# Antibody substitutions at a His-Pro-Gly-Gly loop of Penicillium acyl-CoA dehydrogenase

A histidine opening a His-Pro-Gly-Gly loop was the most distinctive residue of the site on this target, acyl-CoA dehydrogenase from Penicillium (the sequence may represent a single domain). The binder was an antibody Fv with a heavy chain (HC) and a light chain (LC). Nothing was measured in the laboratory: the structures were predicted, and each effect was judged from a computed assessment of the interface.

Target sequence: MAISPHASYSLEDVASHNQENSLWVIIDDKIFDLTSYLDDHPGGKKVLLSVGGQDATKKYHKYHRPAIMHKYGNDLCIGTLRRDSKPGKGLQKLFSSIFHR

Starting design: VH: EVQLQESGPSLVKPSQTLSLTCSVTGDSIRLLSRSWIRKFPGNKLEYMGYISIFWFTNYHPSLKSRISITRDTSKNQHYLQLSSVTTEDTATYYCANTPRSYWGEGTLVTVSA VL: DIVLTQSPATLSVTPGDSVSLSCRASQSVDDDLHWYQQKSHESPRLLIKYASRSLSGIPSRFSGSGSGTDFTLSINSVETEDFGMYFCQQQDDDPPTFGGGTKLEIK

The predicted pose of the binder on its target:
Amino acid sequence: MAISPHASYSLEDVASHNQENSLWVIIDDKIFDLTSYLDDHPGGKKVLLSVGGQDATKKYHKYHRPAIMHKYGNDLCIGTLRRDSKPGKGLQKLFSSIFHR
Amino acid sequence: EVQLQESGPSLVKPSQTLSLTCSVTGDSIRLLSRSWIRKFPGNKLEYMGYISIFWFTNYHPSLKSRISITRDTSKNQHYLQLSSVTTEDTATYYCANTPRSYWGEGTLVTVSA
Amino acid sequence: DIVLTQSPATLSVTPGDSVSLSCRASQSVDDDLHWYQQKSHESPRLLIKYASRSLSGIPSRFSGSGSGTDFTLSINSVETEDFGMYFCQQQDDDPPTFGGGTKLEIK
């Protein structure tokens, strides 16, 4: 049994990780770092970038069997989603930085 | 050091289901993603579909009604099933990891009566 | 589907020649274009990924260029082991697709 990290991230923290050099997604309130798999993804990098920094839970369950994430996802999990009681201007700032190079 | 090997029948009759196994050795993280590609007589390649580590199975639209790509991570194996085959499905079938750096040796499957 | 058109279909050369193989996409694939070599009775081998990125273990005489819709694989000073089929492949848009191939053969 592996002990998972207890790091907690806000939606604002995750949203900025939507680029080729840092790509995070949220699945079932867990945050996964996909950066090292971007160039190795079988459907190309554009598909993964389209969900970067976002909650992909609905898309994940549409296309995959749940057991796959349970068995192998722990190696890529970097923390859990903390839901702030006060969603704020930070999310708007992160979305406005989508053009970040 | 990653090695891929396709296995399964070399001859399948029309209307049957073609079932192939891809056995993988080496780095286990890379073993979670798999593409299936086939080469027709005449050297035409077709990307049949893929299964990714997290949430993508994606199939070529012309095959979507009859293809299934699955895996058994405890055995380091991936599977291709193609139902209702015809002679037009005669091809060499490859499994590959992504990006297409590693390919299996390929297995010729002939569909004939 | 994105159609990849490779030209020429066959290219006959003498070892030592330098050659260019063309791949044109029916719509932009950005840099998500990859080149493979397949010799007789062998599996495809990735030569260049993402239009122009070199790979460990691939001879430096192979190079790639282009973006968007027009891509080129260049082989400086063809060697006898280079003869075979060359395919381009895109994965910018689903489904991923392959070009029809260029056969490189000895003159």

Numbering ran sequentially along each chain, without an antibody scheme, and residues lacking an HC or LC label belong to the target. The loop, His41 to Gly44, lay between helices bearing Asp39 and Asp40 on one side and Lys45 and Lys46 on the other. The site also included Tyr37, Tyr60, Tyr63 and Tyr72, along with several aliphatic residues. Each round was built on and compared with the incumbent, the best design up to that point.

## Round 1: HC serine 52 to aspartate

Changing HC serine 52 to aspartate, in CDR-H2, was predicted to improve binding. Serine had rested against His41 and Pro42, whereas aspartate both packed on His41 and hydrogen-bonded to it. A carboxylate is a good acceptor for an imidazole NH, which probably contributed. Elsewhere, HC Asp27 reached Tyr72 and HC Arg30 bonded to Ser36, while HC Phe54 lost its backbone bond to His64 and HC Trp55 left Lys59 and Tyr60. The variant became the incumbent.

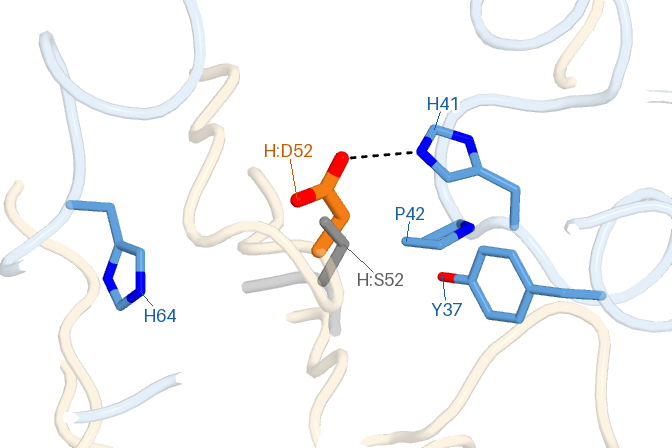
HC serine 52 to aspartate near Tyr37, His41, Pro42 and His64, with the old side chain gray, the new one orange and target residues blue. Here and below, any dashes link polar atoms that lie close in one sampled model; the text follows the consensus of the predictions, so the two can differ.

## Round 2: HC aspartate 27 to leucine

With HC aspartate 27 to leucine, in CDR-H1, computed binding fell sharply. Aspartate had touched Tyr72 and formed a hydrogen bond with it, which a leucine side chain cannot do. The variant could not be placed reliably on the target, so the need for a polar group here remained an inference. The incumbent stood.

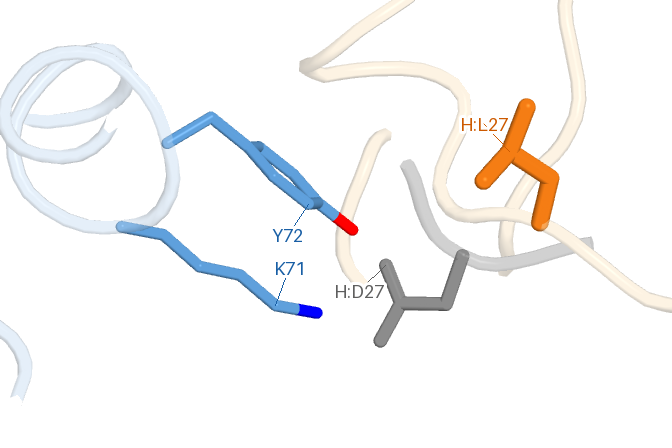
HC aspartate 27 to leucine near Lys71 and Tyr72, with the variant laid onto the earlier design's pose.

## Round 3: LC glutamine 91 to tryptophan

LC glutamine 91 to tryptophan, in CDR-L3, was strongly disfavored by the calculation and was discarded. The glutamine had hydrogen-bonded to the backbone of His41 and Pro42. No dependable binding mode emerged for the variant, but a rigid, bulky indole probably could not reproduce the fit of a slender amide against the loop.

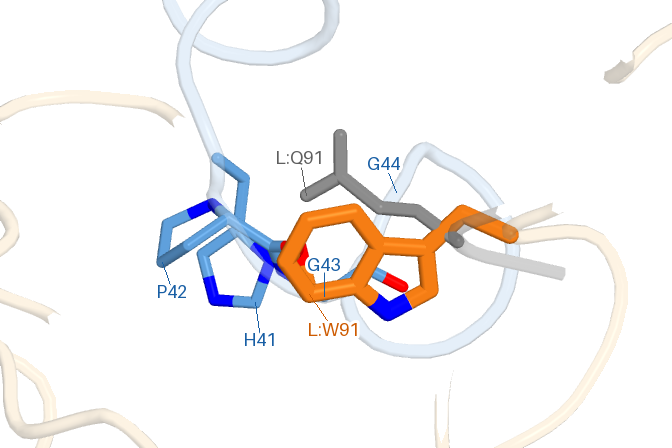
LC glutamine 91 to tryptophan beside His41, Pro42, Gly43 and Gly44.

## Round 4: HC phenylalanine 54 to leucine and tryptophan 55 to glycine

Combining HC phenylalanine 54 to leucine with HC tryptophan 55 to glycine, both in CDR-H2, gave a design predicted to bind better. Leucine kept the phenylalanine's contacts with Ile27, Leu34 and Tyr60 but gave up Met69. Tryptophan had leaned on Ile68, whereas glycine only grazed Tyr60. HC Ile29 gained Tyr37, and HC Arg30 lost its side-chain bond and packing with Ser36.

Less bulk may have let the CDR settle more comfortably against this hydrophobic patch, although neither substitution could be credited alone. Both were carried forward.

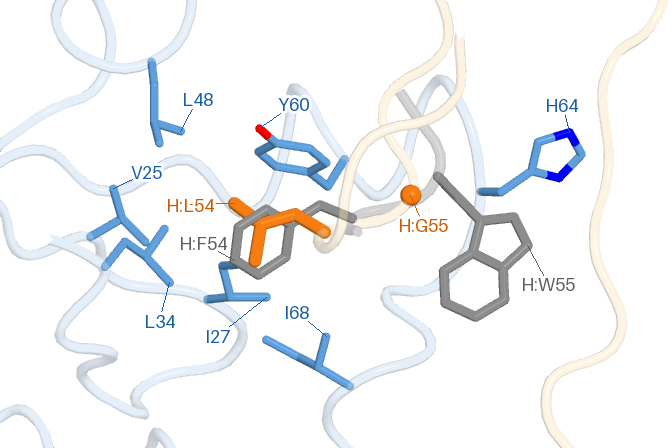
HC phenylalanine 54 to leucine and tryptophan 55 to glycine among Ile27, Leu34, Tyr60 and Ile68.

## Round 5: HC leucine 32 to proline

HC leucine 32 to proline, in CDR-H1, lowered computed binding. Proline still lay against Tyr72, and HC Ile53 gained Leu34. However, HC Asp27 lost its salt bridge to Lys71 and its hydrogen bond to Tyr72, and HC Ile29 left Tyr37. Proline's constrained backbone may have displaced these neighbors in the same CDR. Leucine was retained.

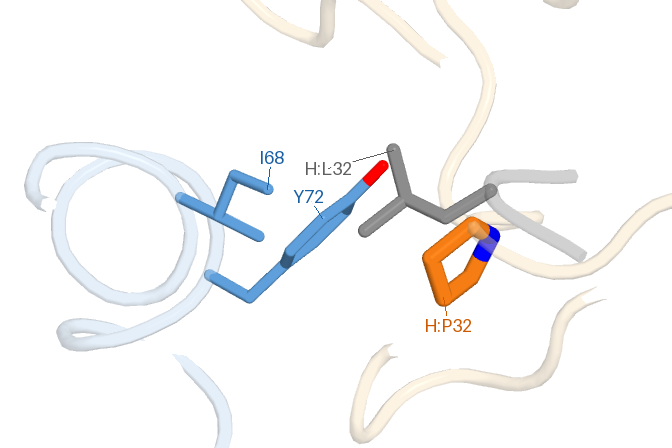
HC leucine 32 to proline near Ile68 and Tyr72.

## Round 6: HC threonine 98 to methionine and proline 99 to lysine

Together, HC threonine 98 to methionine and HC proline 99 to lysine, in CDR-H3, left computed binding about level. Threonine had only brushed Asp40, His41 and Pro42, and methionine found no lasting partner. Lysine packed on Asp40 as proline had, forming no salt bridge despite its complementary charge, while LC Lys49 lost its bridge to that residue. Neither substitution was kept.

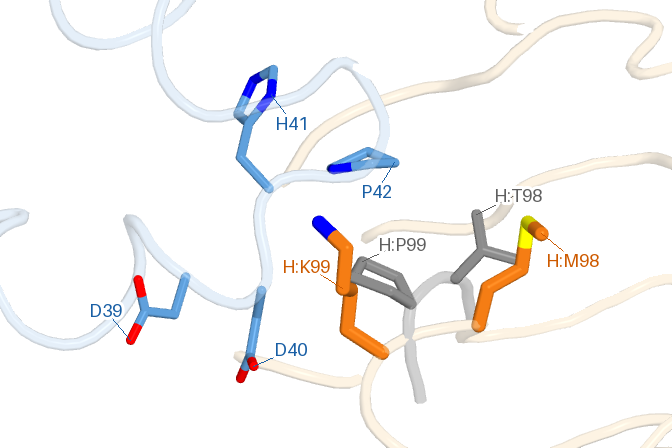
HC threonine 98 to methionine and proline 99 to lysine beside Asp39, Asp40, His41 and Pro42.

## Round 7: HC isoleucine 29 to arginine

The variant carrying HC isoleucine 29 to arginine, in CDR-H1, was predicted to bind worse and was set aside. Isoleucine had nestled among Tyr37, Tyr72 and Leu76, whereas arginine held no consistent contact, probably because its charged tip suited that nonpolar surface poorly. HC Asp27 also lost its bonds to Lys71 and Tyr72, and HC Leu54 left Tyr60, although HC Pro99 gained His41 and Pro42.

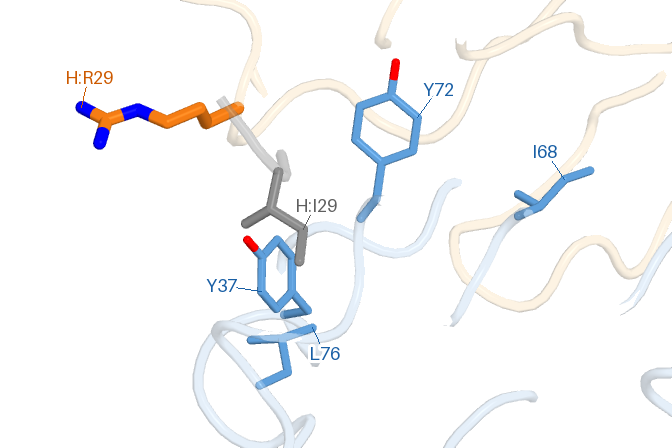
HC isoleucine 29 to arginine among Tyr37, Ile68, Tyr72 and Leu76.

## Round 8: HC arginine 100 to lysine

HC arginine 100 to lysine, in CDR-H3, made little difference to predicted binding. Both residues packed on Asp40 and formed a salt bridge with it, suggesting that either long, positive side chain could serve. The incumbent kept its arginine.

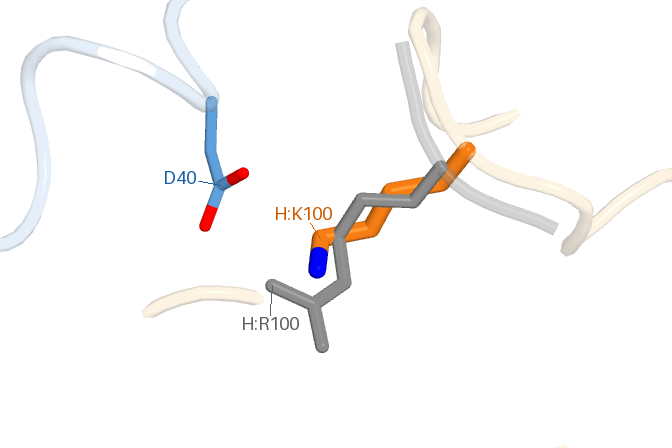
HC arginine 100 to lysine opposite Asp40.

## Round 9: HC phenylalanine 56 to glycine

After HC phenylalanine 56 to glycine, in CDR-H2, computed binding dropped steeply. The ring had covered Lys59, Tyr60 and Tyr63, and glycine had no side chain to replace it. The losses spread to Pro42, which no longer engaged HC Tyr47 or HC Asp52, and to the bridge between LC Lys49 and Asp40. The ring thus appeared to steady the wider interface, and it was retained.

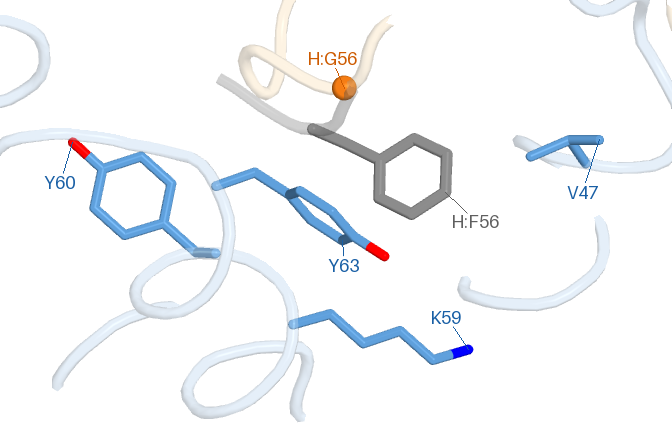
HC phenylalanine 56 to glycine near Val47, Lys59, Tyr60 and Tyr63.

## Round 10: LC arginine 53 to histidine

The calculation was essentially indifferent to LC arginine 53 to histidine, in CDR-L2. Arginine had formed a salt bridge with Asp39 but also sat near the like charge of Lys45. Histidine engaged neither, so the lost attraction and the relieved repulsion may have cancelled. Among other shifts, LC Tyr50 moved its hydrogen bond from the backbone of Asp39 to the side chain, and LC Gln91 lost its bond to His41 while gaining Gly43. The incumbent was unchanged.

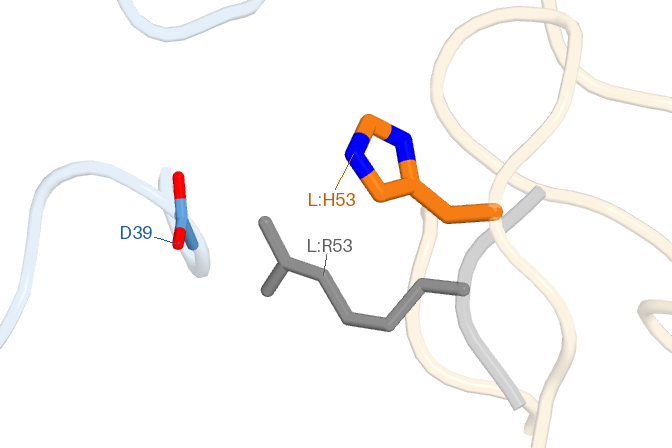
LC arginine 53 to histidine near Asp39.

## Round 11: HC phenylalanine 56 to tryptophan

HC phenylalanine 56 to tryptophan was predicted to bind about as well as the incumbent and was not adopted. The indole preserved packing on Lys59, Tyr60 and Tyr63, extended to Val51 and Ala56, and hydrogen-bonded to the Lys59 backbone. HC Ile29 gained Ile68, while HC Leu54 lost Ile27. Read alongside round 9, this suggested that the position needed bulk but that phenylalanine already supplied enough.

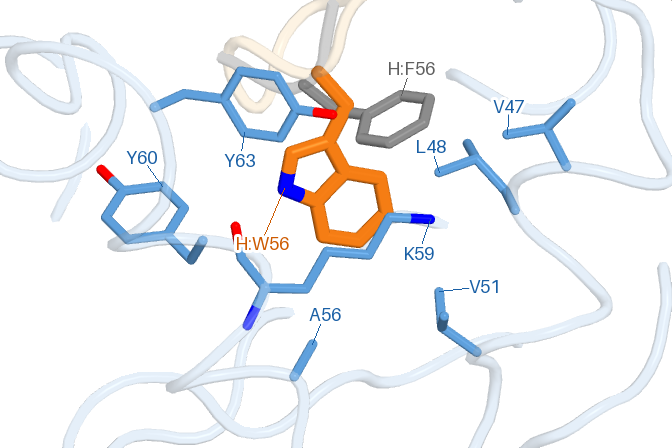
HC phenylalanine 56 to tryptophan among Val51, Ala56, Lys59, Tyr60 and Tyr63.

## Round 12: HC proline 99 to serine

HC proline 99 to serine, in CDR-H3, was favored by the calculation. Proline had simply rested on Asp40, whereas serine hydrogen-bonded to it. A small donor plausibly suited the carboxylate better than proline or the lysine of round 6, both of which only packed there. LC Tyr50 switched to the Asp39 side chain, LC Gln91 reached Gly44, and LC Asp94 met Val47. Asp40 lost its packing with HC Arg100 and its bridge to LC Lys49. This design became the incumbent.

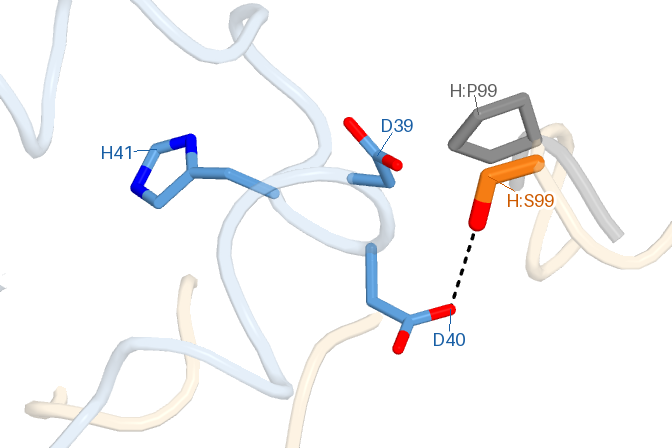
HC proline 99 to serine beside Asp39, Asp40 and His41.

## Round 13: LC aspartate 32 to glutamate

Computed binding went down with LC aspartate 32 to glutamate, in CDR-L1. Aspartate had skimmed Lys45 and Lys46, and glutamate was similarly marginal at Gly44 and Lys45, so the local contacts explained little. Farther away, HC Tyr47 and LC Gln91 lost their hydrogen bonds to the Pro42 backbone and HC Phe56 left Tyr63, hinting at a shifted fit. Aspartate was retained.

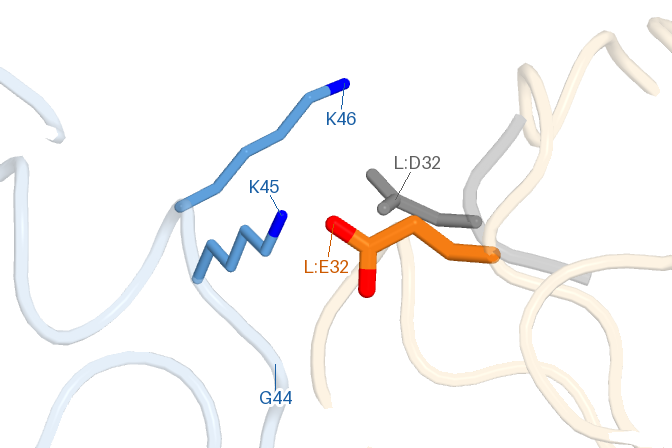
LC aspartate 32 to glutamate near Gly44, Lys45 and Lys46.

## Round 14: HC isoleucine 53 to leucine and LC aspartate 32 to glutamate

Pairing HC isoleucine 53 to leucine, in CDR-H2, with LC aspartate 32 to glutamate produced no clear change in predicted binding. Leucine kept the isoleucine's contact with Tyr37 and added Leu48, while glutamate again lay at the fringe of the interface. HC Ser99 moved its bond to the Asp40 backbone, and LC Pro96 left Gly43. Given round 13, the leucine may have offset the glutamate's cost, but it was never tested alone. Neither was carried forward.

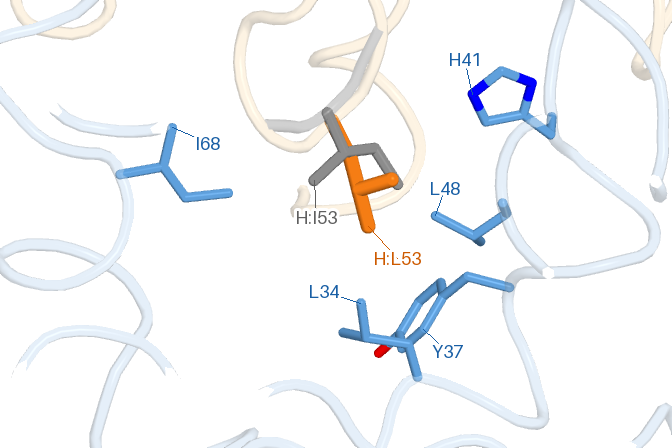
HC isoleucine 53 to leucine near Leu34, Tyr37, His41 and Leu48.

## Round 15: HC serine 28 to aspartate and tyrosine 50 to valine

HC serine 28 to aspartate, in CDR-H1, combined with HC tyrosine 50 to valine, in CDR-H2, was predicted to bind far worse. Serine had made only glancing contact with Tyr72, while the tyrosine had spanned His41, Pro42 and Gly43. Losing that broad ring was a plausible cause, but the variant's placement was too uncertain to inspect and the substitutions were not separated. The incumbent stood.

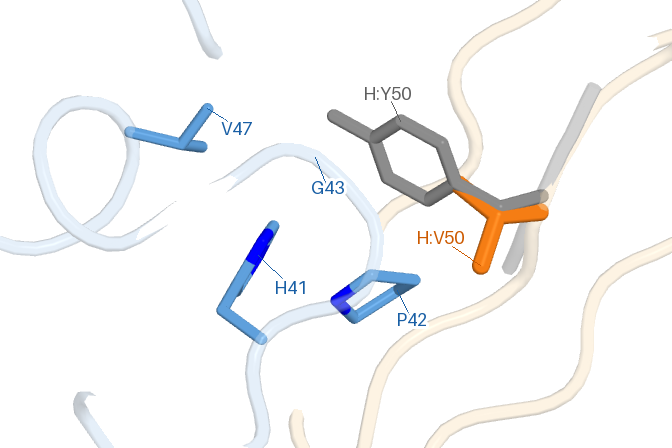
HC tyrosine 50 to valine near His41, Pro42, Gly43 and Val47, with the variant laid onto the earlier design's pose.

## Round 16: HC serine 35 to isoleucine and aspartate 52 to tyrosine

With HC serine 35 to isoleucine, in CDR-H1, and HC aspartate 52 to tyrosine, computed binding fell markedly. Serine had lain just within reach of Pro42, and aspartate had packed on His41 and Pro42 while hydrogen-bonding to the histidine. No trustworthy complex was obtained. The larger side chains may have crowded the loop, and the carboxylate was gone, but neither substitution could be singled out. Both were discarded.

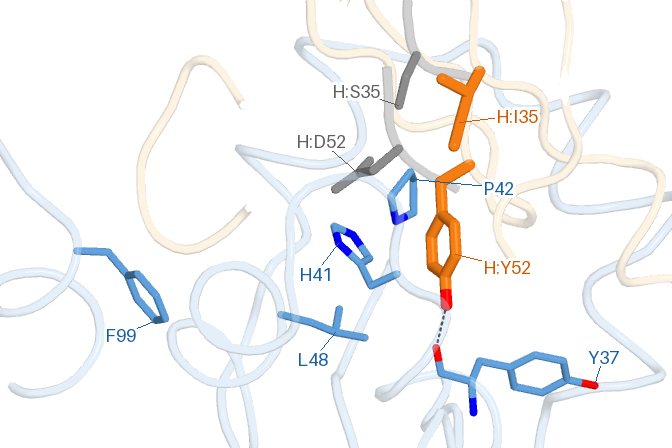
HC serine 35 to isoleucine and aspartate 52 to tyrosine near Tyr37, His41, Pro42 and Leu48.

## The final design

The best design was that of round 12, carrying HC serine 52 to aspartate, phenylalanine 54 to leucine, tryptophan 55 to glycine and proline 99 to serine. It was predicted to bind far better than the starting design, with moderate confidence in the modelled interface.

Final design: VH: EVQLQESGPSLVKPSQTLSLTCSVTGDSIRLLSRSWIRKFPGNKLEYMGYIDILGFTNYHPSLKSRISITRDTSKNQHYLQLSSVTTEDTATYYCANTSRSYWGEGTLVTVSA VL: DIVLTQSPATLSVTPGDSVSLSCRASQSVDDDLHWYQQKSHESPRLLIKYASRSLSGIPSRFSGSGSGTDFTLSINSVETEDFGMYFCQQQDDDPPTFGGGTKLEIK

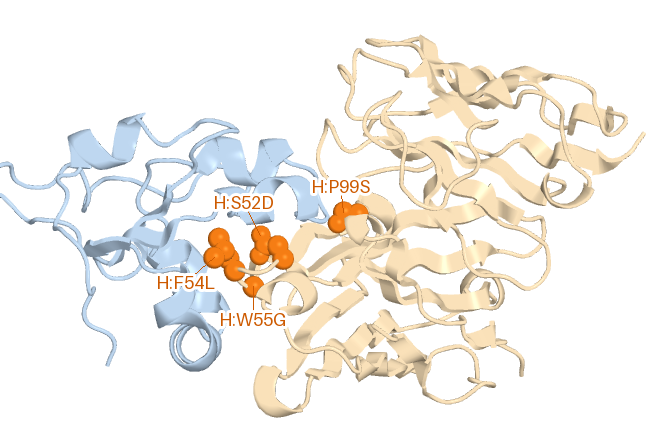
The whole final complex, with the target pale blue, the binder pale orange and side chains that differ from the start as orange spheres.

## What the target asked of a binder

The predictions favored a close, partly polar fit around His41 to Gly44. HC Asp52 supplied an acceptor for His41, HC Tyr50 lay across the loop, and HC Tyr47 and LC Gln91 bonded to its backbone. At Asp40, they favored a small hydrogen-bond donor at HC 99, with either arginine or lysine at HC 100 providing a salt bridge.

On the flanking surfaces, the calculations preferred hydrophobic HC Ile29 against Tyr37, Tyr72 and Leu76, acidic HC Asp27 beside Lys71 and Tyr72, and an aromatic ring at HC 56 against Lys59 and Tyr63. Near Leu34 and Tyr60, the smaller pair of HC Leu54 and HC Gly55 was preferred to two aromatics.

The predictions argued against bulky replacements beside the central loop, arginine at HC 29, proline at HC 32, glutamate alone at LC 32, and removal of the HC 27 carboxylate or the HC 56 ring. The pair that removed the HC 50 ring was also strongly disfavored. Extra contacts, as with HC Trp56, did not by themselves raise computed binding.